# Reshaping a minibinder's interface with an Hpt domain-containing protein

The target is an Hpt domain-containing protein from Hymenobacter.

Target sequence: MSNTEAWQQEFLLSGIPELQDIAREIGNLQSLLTAPKLDGAAIGQALSMLGSQTTQFAFQAAAEQQADIRAIGDMLLRLGSGLQQ

Starting binder sequence: DREIDIFWDSGDDDREEYREFFERLVESLSNDPDARYYEEDDEDGGNRRRIYIFELSDDKAQVVTLAMVENDDGTYTYSLRIRPVDVDDD

Predicted complex (target, then binder):
């Protein structure tokens, strides 16, 4: 029973509105993952939103981190798309 | 040095729905044409791990791990890890 938030150190430390949106979506995803019935389509939609937000945030990250952050966002989008099938 | 870990577990009431969701993720990644797929199971039982490698460029890969791990009380913790890695190519 971990409190299953994604690691968000870099996303929350700055007070940036985009990171606050990411944190909100992580909370939504956590809520969906702890429900008595898992809604795969809603979870997929949440992952897609998080992936989009992560990819947009990559432009604001330090240059050496941008590729990693974008790769994470792209994977979240892939998983979201797959679950909404 | 960047990664996302997402965890979910069945709690005291094991639920088929949590395992079915894990299997949907397995199916999605296993059917992805860009993924190299490996299967690792714990020989002692209960644990299952699936590792998918996506080549992003000549020097970058994305490693995605799905895991199902049995807890001491017989319930399961499921996890998804997404980790980009550097690959030296010579």
């Amino acid at each position: 029973m971990s409190n299953t938030e994604a690691w968000q150190q870099e996303f929350l430390l700055s007070g940036i509105p985009e990171l606050q949106d990411i944190a909100r979506e992580i909370g939504n995803l956590q809520s969906l993952l702890t429900a008595p019935k898992l809604d795969g389509a809603a979870i997929g939609q949440a992952l897609s939103m998080l992936g989009s937000q992560t990819t947009q945030f990559a432009f604001q990250a330090a240059a050496e981190q941008q590729a990693d952050i974008r790769a994470i966002g792209d994977m979240l989008l892939r998983l979201g798309s797959g679950l909404q099938q | 040095d960047r990664e996302i870990d997402i965890f979910w577990d069945s709690g005291d009431d094991d639920r088929e729905e949590y395992r079915e969701f894990f299997e949907r993720l397995v199916e999605s990644l296993s059917n992805d044409p860009d993924a190299r797929y490996y299967e690792e199971d714990d020989e002692d039982g209960g644990n299952r791990r699936r590792i998918y490698i996506f080549e992003l460029s000549d020097d970058k890969a994305q490693v995605v791990t799905l895991a199902m791990v049995e807890n001491d009380d017989g319930t399961y913790t499921y996890s998804l890890r997404i980790r980009p890695v550097d690959v030296d190519d010579d």

All structures here are models, and each effect on binding comes from a computed assessment of the interface rather than from an experiment.

## The binder's helix and its surroundings

The first variant is Y18K, in the binder's helix, and predicted binding is stronger. Tyr18 packs against target Leu38 and hydrogen-bonds to the backbone of target Ala35. Lys18 gives up that bond but still reaches Leu38, while binder Asp14 now meets target Pro36. Lysine's long, flexible stem may fit beside this target loop more easily than a rigid ring. The swap is kept.

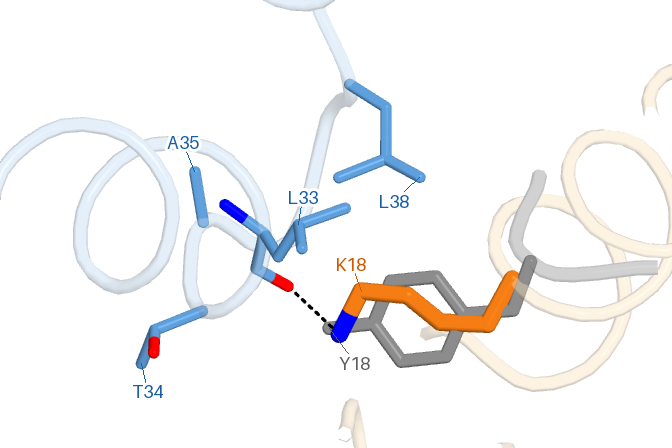
Y18K beside target Leu33, Thr34, Ala35 and Leu38, with the old side chain in gray, the new one in orange and target residues in blue. Dashes in these pictures mark polar contacts in a single prediction; the description keeps to bonds found in a majority of the models.

F21Y/L29T/L56Y scores far below the best design so far. In the helix, Phe21 sits among target Leu33, Leu38, Ile43 and Leu83; Tyr21 loses Leu33, adds Gly40 and brings a hydroxyl into greasy surroundings. Thr29 only grazes target Leu79, against which Leu29 packs well. On the third strand, Tyr56 gains packing and a hydrogen bond to target Asp68. Added polarity at hydrophobic sites plausibly outweighs that gain, though no single swap can be blamed.

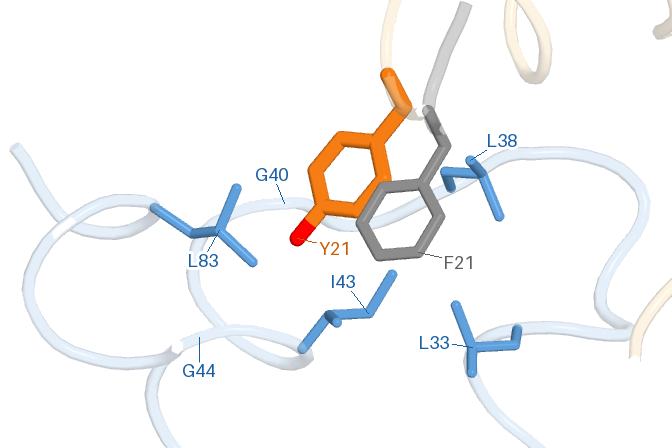
F21Y among target Leu33, Leu38, Gly40, Ile43 and Leu83.

L25H, on its own, brings a large predicted loss. Both side chains lie against target Leu83, but histidine offers polar ring nitrogens where leucine offers only hydrocarbon. Binder Arg24 also loses its hydrogen bond to the Leu83 backbone, and a new bond from binder Lys18 to the backbone of target Thr34 does not make up the difference. Position 25 appears to need a nonpolar side chain.

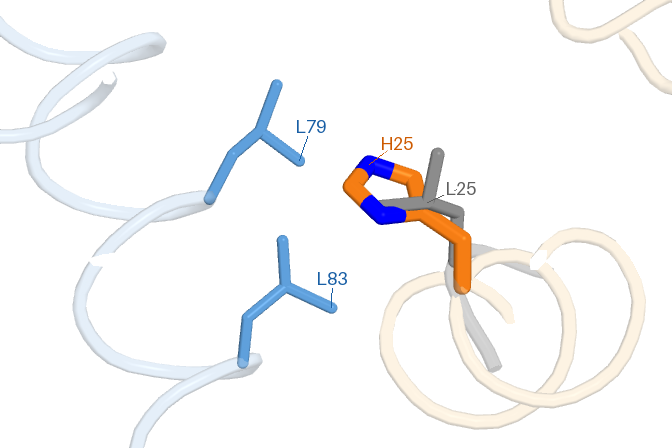
L25H next to target Leu79 and Leu83.

E3L/D32W/I82F is predicted to destabilize the complex greatly. Near the binder's N-terminus, Leu3 gains a backbone hydrogen bond to target Trp7. Trp32, in a binder loop, packs on target Met75, Arg78 and Leu79, but the salt bridges from binder Asp32 and Asp34 to Arg78 both vanish. On the fifth strand, Phe82 meets target Ile72, Met75 and Leu76, just as Ile82 does. Lost charge pairing, crowding or both could be responsible.

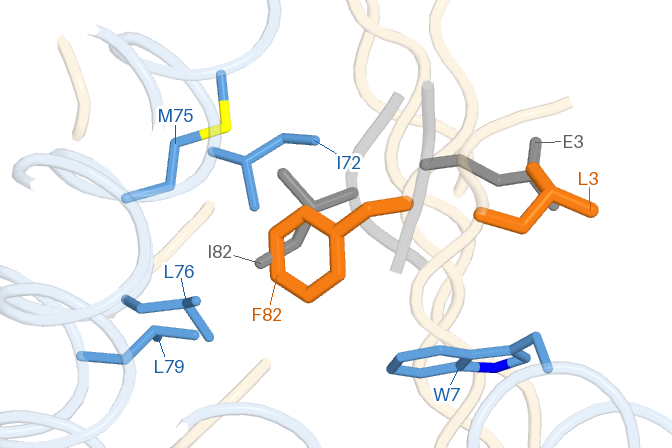
I82F and E3L with target Trp7, Ile72, Met75, Leu76 and Leu79.

With S28I, the binder comes out ahead in the prediction. Ser28, in the helix, has no lasting contact with the target, whereas Ile28 rests on target Gly82 and Leu83. Binder Arg24 shifts its hydrogen bond from the backbone of Leu83 to that of Gly82. Glycine leaves room on a helix surface, and isoleucine probably fills it, extending the hydrophobic patch. This swap joins Y18K in the best design so far.

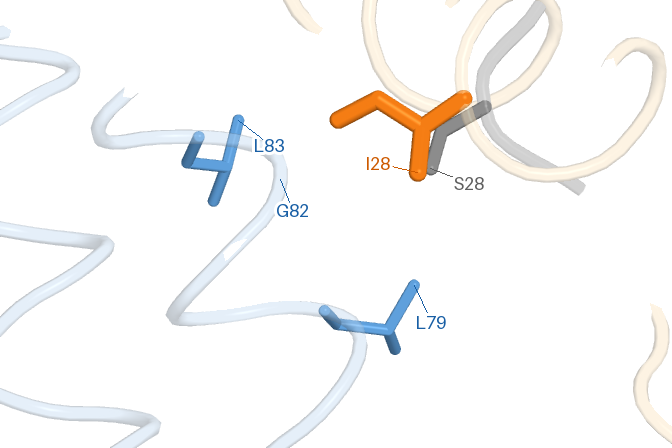
S28I facing target Leu79, Gly82 and Leu83.

## The N-terminal loop and the helix face

R2L/E3Q/Y52F is predicted to stabilize the complex. Arg2, in the binder's opening loop, lies against target Asp68, while Leu2 spreads across Gln65, Asp68 and Ile69. Gln3, like Glu3, only brushes the target, and position 52 on the third strand makes no sustained contact with either ring. The gain comes even though binder Asp34 loses its salt bridge to target Arg78. Broader packing by Leu2 is a plausible cause, but it is not tested alone. All three swaps are carried forward.

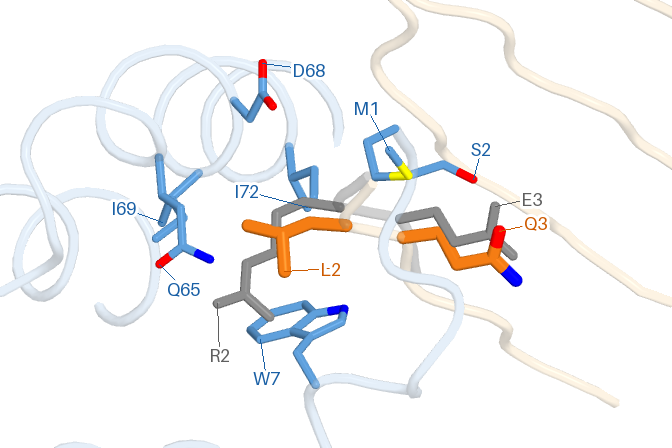
R2L and E3Q near target Trp7, Gln65, Asp68, Ile69 and Ile72.

For F21V, predicted binding is weaker. Phenylalanine bridges target Leu33, Leu38, Ile43 and Leu83, but the short valine reaches only Leu38. Binder Leu25 and Leu29 pick up contacts with target Leu79 and Met75, respectively, without rescuing the variant. This helix position seems to need size as well as hydrophobicity, and Phe21 stays.

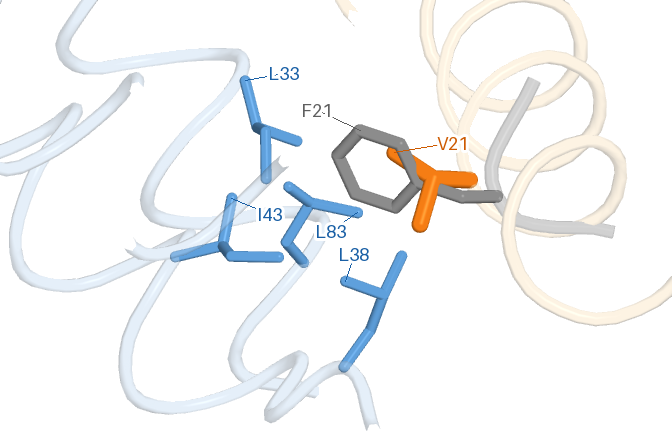
F21V amid target Leu33, Leu38, Ile43 and Leu83.

## The binder's sheet and exposed positions

P84V, on the fifth strand, leaves predicted binding essentially unchanged. Valine covers target Asp68 and Ile72 as proline does. Binder Leu29, Leu56 and Lys60 gain some packing, while binder Ile4 slips off Ile72. Either compact nonpolar side chain appears adequate, and Pro84 is retained.

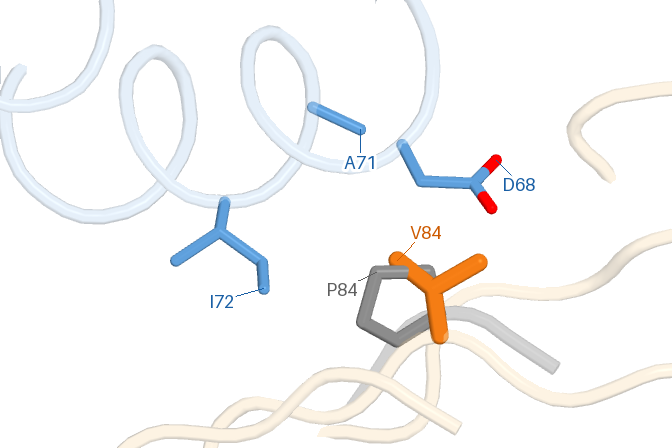
P84V against target Asp68, Ala71 and Ile72.

K18S/R24T/I82L falls behind the best design so far in the prediction. At this stage Lys18 packs on target Leu38 and bonds to the backbone of target Leu33, while Arg24 bonds to the backbone of target Gly82. Ser18 and Thr24 lose these bonds and hardly reach the target. Leu82 keeps target Met75 and Leu76 but lets go of Ile72. New contacts near the target's N-terminus do not compensate. Each swap removes an interaction, so the loss may be shared.

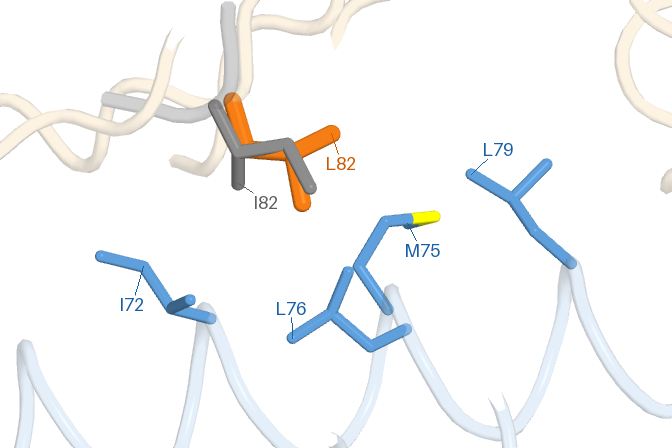
I82L beside target Ile72, Met75, Leu76 and Leu79.

I4L/Q62M/P84V scores about level with the best design so far and is not adopted. On the first strand, Leu4 stays on target Trp7 and trades Ile72 for Leu76. On the fourth, Met62 cannot make Gln62's hydrogen bond to the backbone of target Ala71, but it keeps the packing there and adds target Met75. Val84 again mimics proline. These exchanges may roughly cancel.

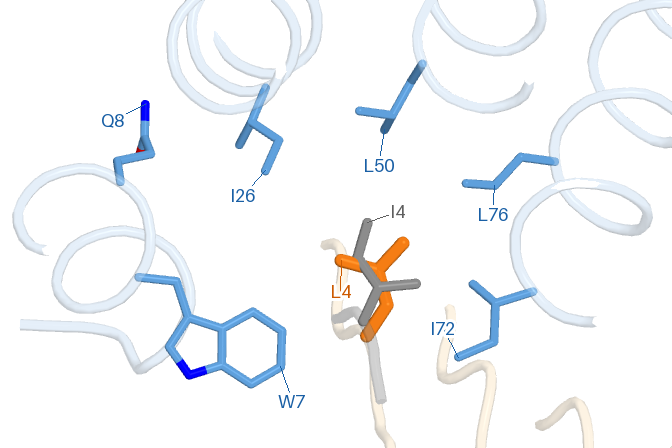
I4L with target Trp7, Ile72 and Leu76 among its neighbors.

I4L alone yields no clear predicted gain or loss. Here leucine keeps isoleucine's contacts with target Trp7 and Ile72 and adds Thr4 and Leu76. The two isomers probably cover this hydrophobic surface about equally well, despite leucine's extra neighbors, and Ile4 remains.

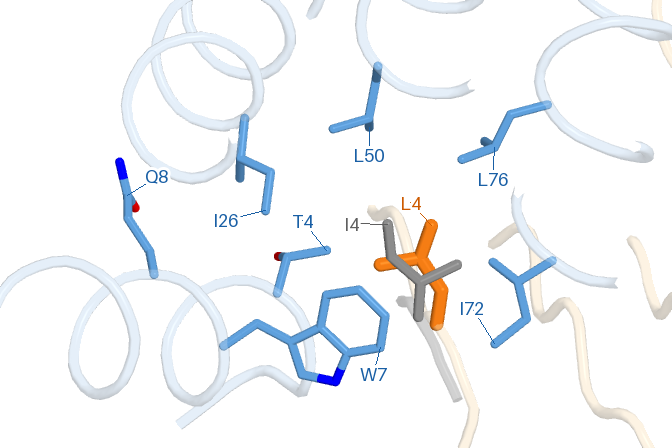
I4L near target Thr4, Trp7, Ile72 and Leu76.

Q62Y produces a predicted loss. Tyrosine packs on target Ala71 and Met75 and hydrogen-bonds to target Asp74, and binder Asp34 recovers its salt bridge to target Arg78. Glutamine's bond to the Ala71 backbone disappears, but the variant with Met62 also lacks it and holds level. The contacts therefore offer no clear explanation, although a rigid ring may fit less well than a flexible chain.

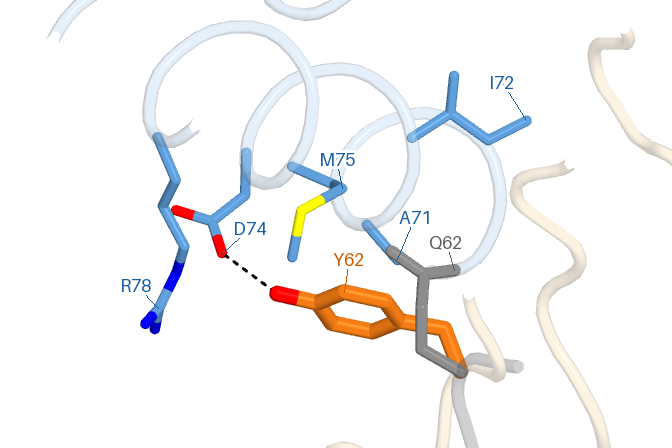
Q62Y alongside target Ala71, Asp74, Met75 and Arg78.

R19I makes little difference to predicted binding. Although position 19 lies in the binder's helix, neither arginine nor isoleucine engages the target. Neighboring Lys18 gains a hydrogen bond to the backbone of target Ala35, with no evident benefit. A hydrophobic side chain presumably helps little without a surface to cover, and the swap is dropped.

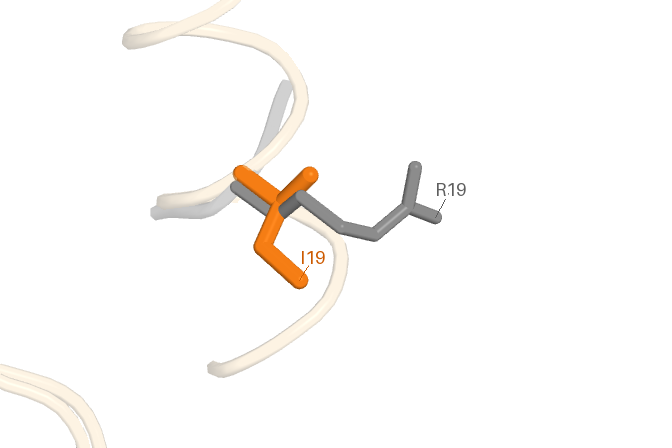
R19I, with no target residue close enough to be drawn.

I82W scores below the best design so far. Tryptophan touches target Ile72, Met75 and Leu76, as isoleucine does, but the surrounding fit changes. Binder Gln62 loses its bond to target Ala71, binder Leu80 leaves target Leu79, and binder Pro84 leaves target Ile72. Despite added packing by binder Ile28 and Leu56, the bulky ring seems to wedge the sheet away from the target helix. That would also fit the earlier loss with Phe82, though that swap had company.

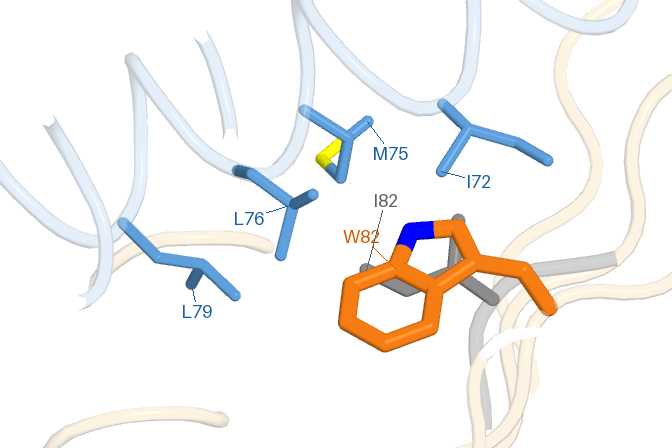
I82W against target Ile72, Met75, Leu76 and Leu79.

## Loops and edges of the interface

D1N has no appreciable effect in the prediction. The binder's first residue makes no persistent target contact as aspartate or asparagine. In the starting design Asp1 lies near the like charge of target Asp68, but that pairing is already gone, so there is probably no repulsion left to relieve. Asp1 stays.

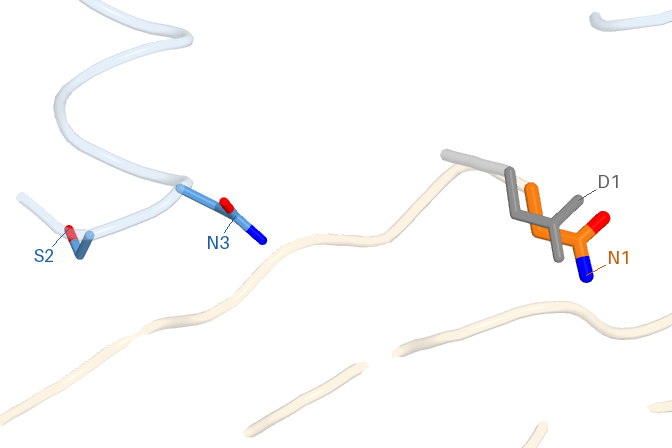
D1N near target Ser2 and Asn3.

With Q3A, predicted binding holds steady. Gln3 skims target Trp7, Gln8 and Ile72, and alanine still skims Trp7 and Ile72. Trimming the side chain costs so little that the glutamine's amide is unlikely to matter much. The design keeps Gln3.

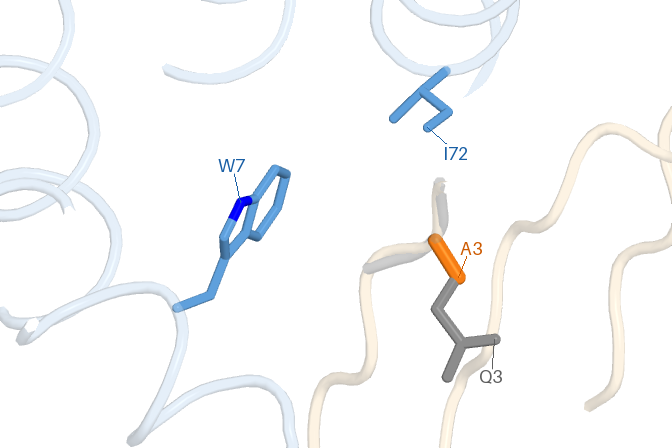
Q3A beside target Trp7 and Ile72.

I4L/D59E/K60R comes out about even with the best design so far. Leu4 adds target Leu76 to its contacts with Trp7 and Ile72, while loop position 59 stays clear of the target with either acid. On the fourth strand, Arg60 preserves Lys60's salt bridge to target Asp68. Each swap conserves the original chemistry, which likely explains the tie, and none is kept.

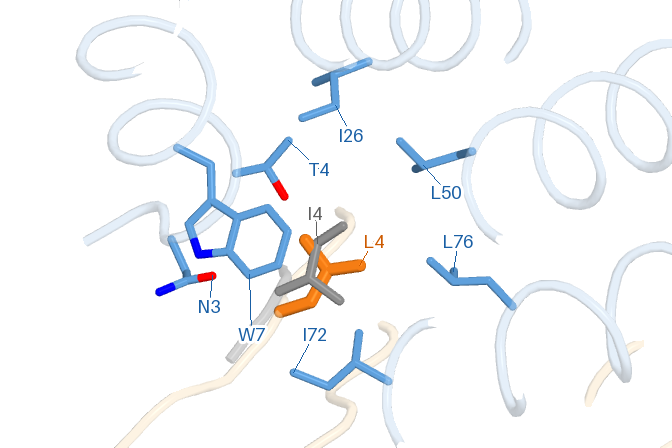
I4L with target Trp7, Ile72 and Leu76 nearby.

L2Y neither strengthens nor weakens predicted binding noticeably. Tyrosine leaves target Gln65 and Asp68, keeps Ile69, and reaches Phe11, Ile22, Thr54, Phe57 and Ile72, with a hydrogen bond to Thr54. Binder Pro84 meanwhile loses target Ile72. The contacts do not show why such extensive packing brings no gain, and Leu2 remains.

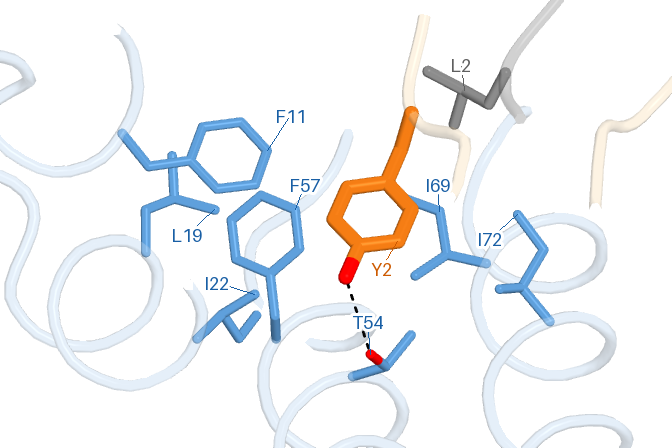
L2Y among target Phe11, Ile22, Thr54, Phe57, Ile69 and Ile72.

F7P/E17S/I28V scores much the same as the best design so far and is set aside. On the first strand, Phe7 grazes target Leu33, whereas Pro7 meets target Ser2. In the helix, Ser17 keeps Glu17's hydrogen bond to the backbone of target Leu38 but loses its packing on Lys37 and Leu38. Val28 covers target Gly82 without reaching Leu83, and binder Lys18 loses its bond to target Leu33. New backbone hydrogen bonds from binder Gln3 and Asp5 to target Asn3 may offset these losses.

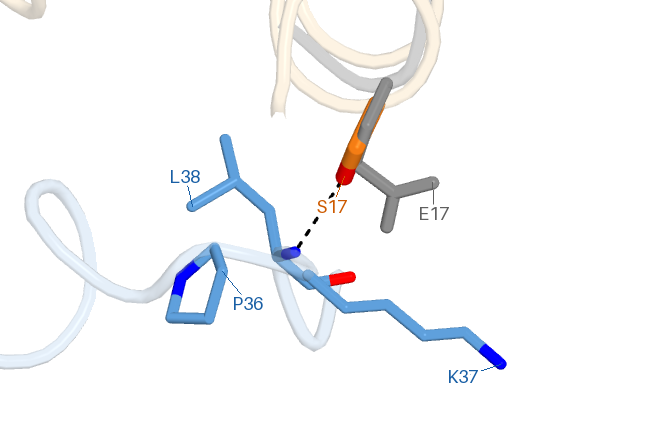
E17S beside target Pro36, Lys37 and Leu38.

## The complete interface

The best design overall carries R2L/E3Q/Y18K/S28I/Y52F. Its predicted binding is far stronger than that of the starting design, and its interface is modelled with confidence.

Final binder sequence: DLQIDIFWDSGDDDREEKREFFERLVEILSNDPDARYYEEDDEDGGNRRRIFIFELSDDKAQVVTLAMVENDDGTYTYSLRIRPVDVDDD

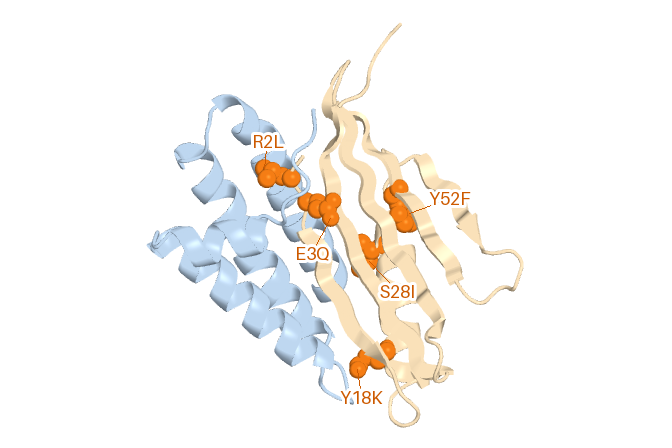
The whole final complex, with the target in pale blue, the binder in pale orange and side chains that differ from the start as orange spheres.

The predictions favor a continuous hydrophobic face on the binder's helix. Position 21 does best with a large nonpolar ring spanning target Leu33, Leu38, Ile43 and Leu83. Leu25 and Ile28 cover the target around Gly82 and Leu83, with Leu29 on target Leu79. At the rim, the favored design uses long Lys18 and Arg24 side chains to reach the target's backbone.

On the sheet, the predictions favor moderate size: isoleucine at 82 against target Ile72, Met75 and Leu76, and a flexible glutamine at 62 against target Ala71. Isoleucine or leucine serves at 4, proline or valine at 84, and leucine or tyrosine at loop position 2. The best design also pairs binder Asp32 with target Arg78 and binder Lys60 with target Asp68, although neither pair is tested alone.

The changes to avoid, by these predictions, are a polar ring at 25, a small side chain at 21, and bulky rings at 62 or 82. Swaps at positions that scarcely meet the target, such as 1, 3 and 19, offer little, and extra contacts are no guarantee of stronger predicted binding.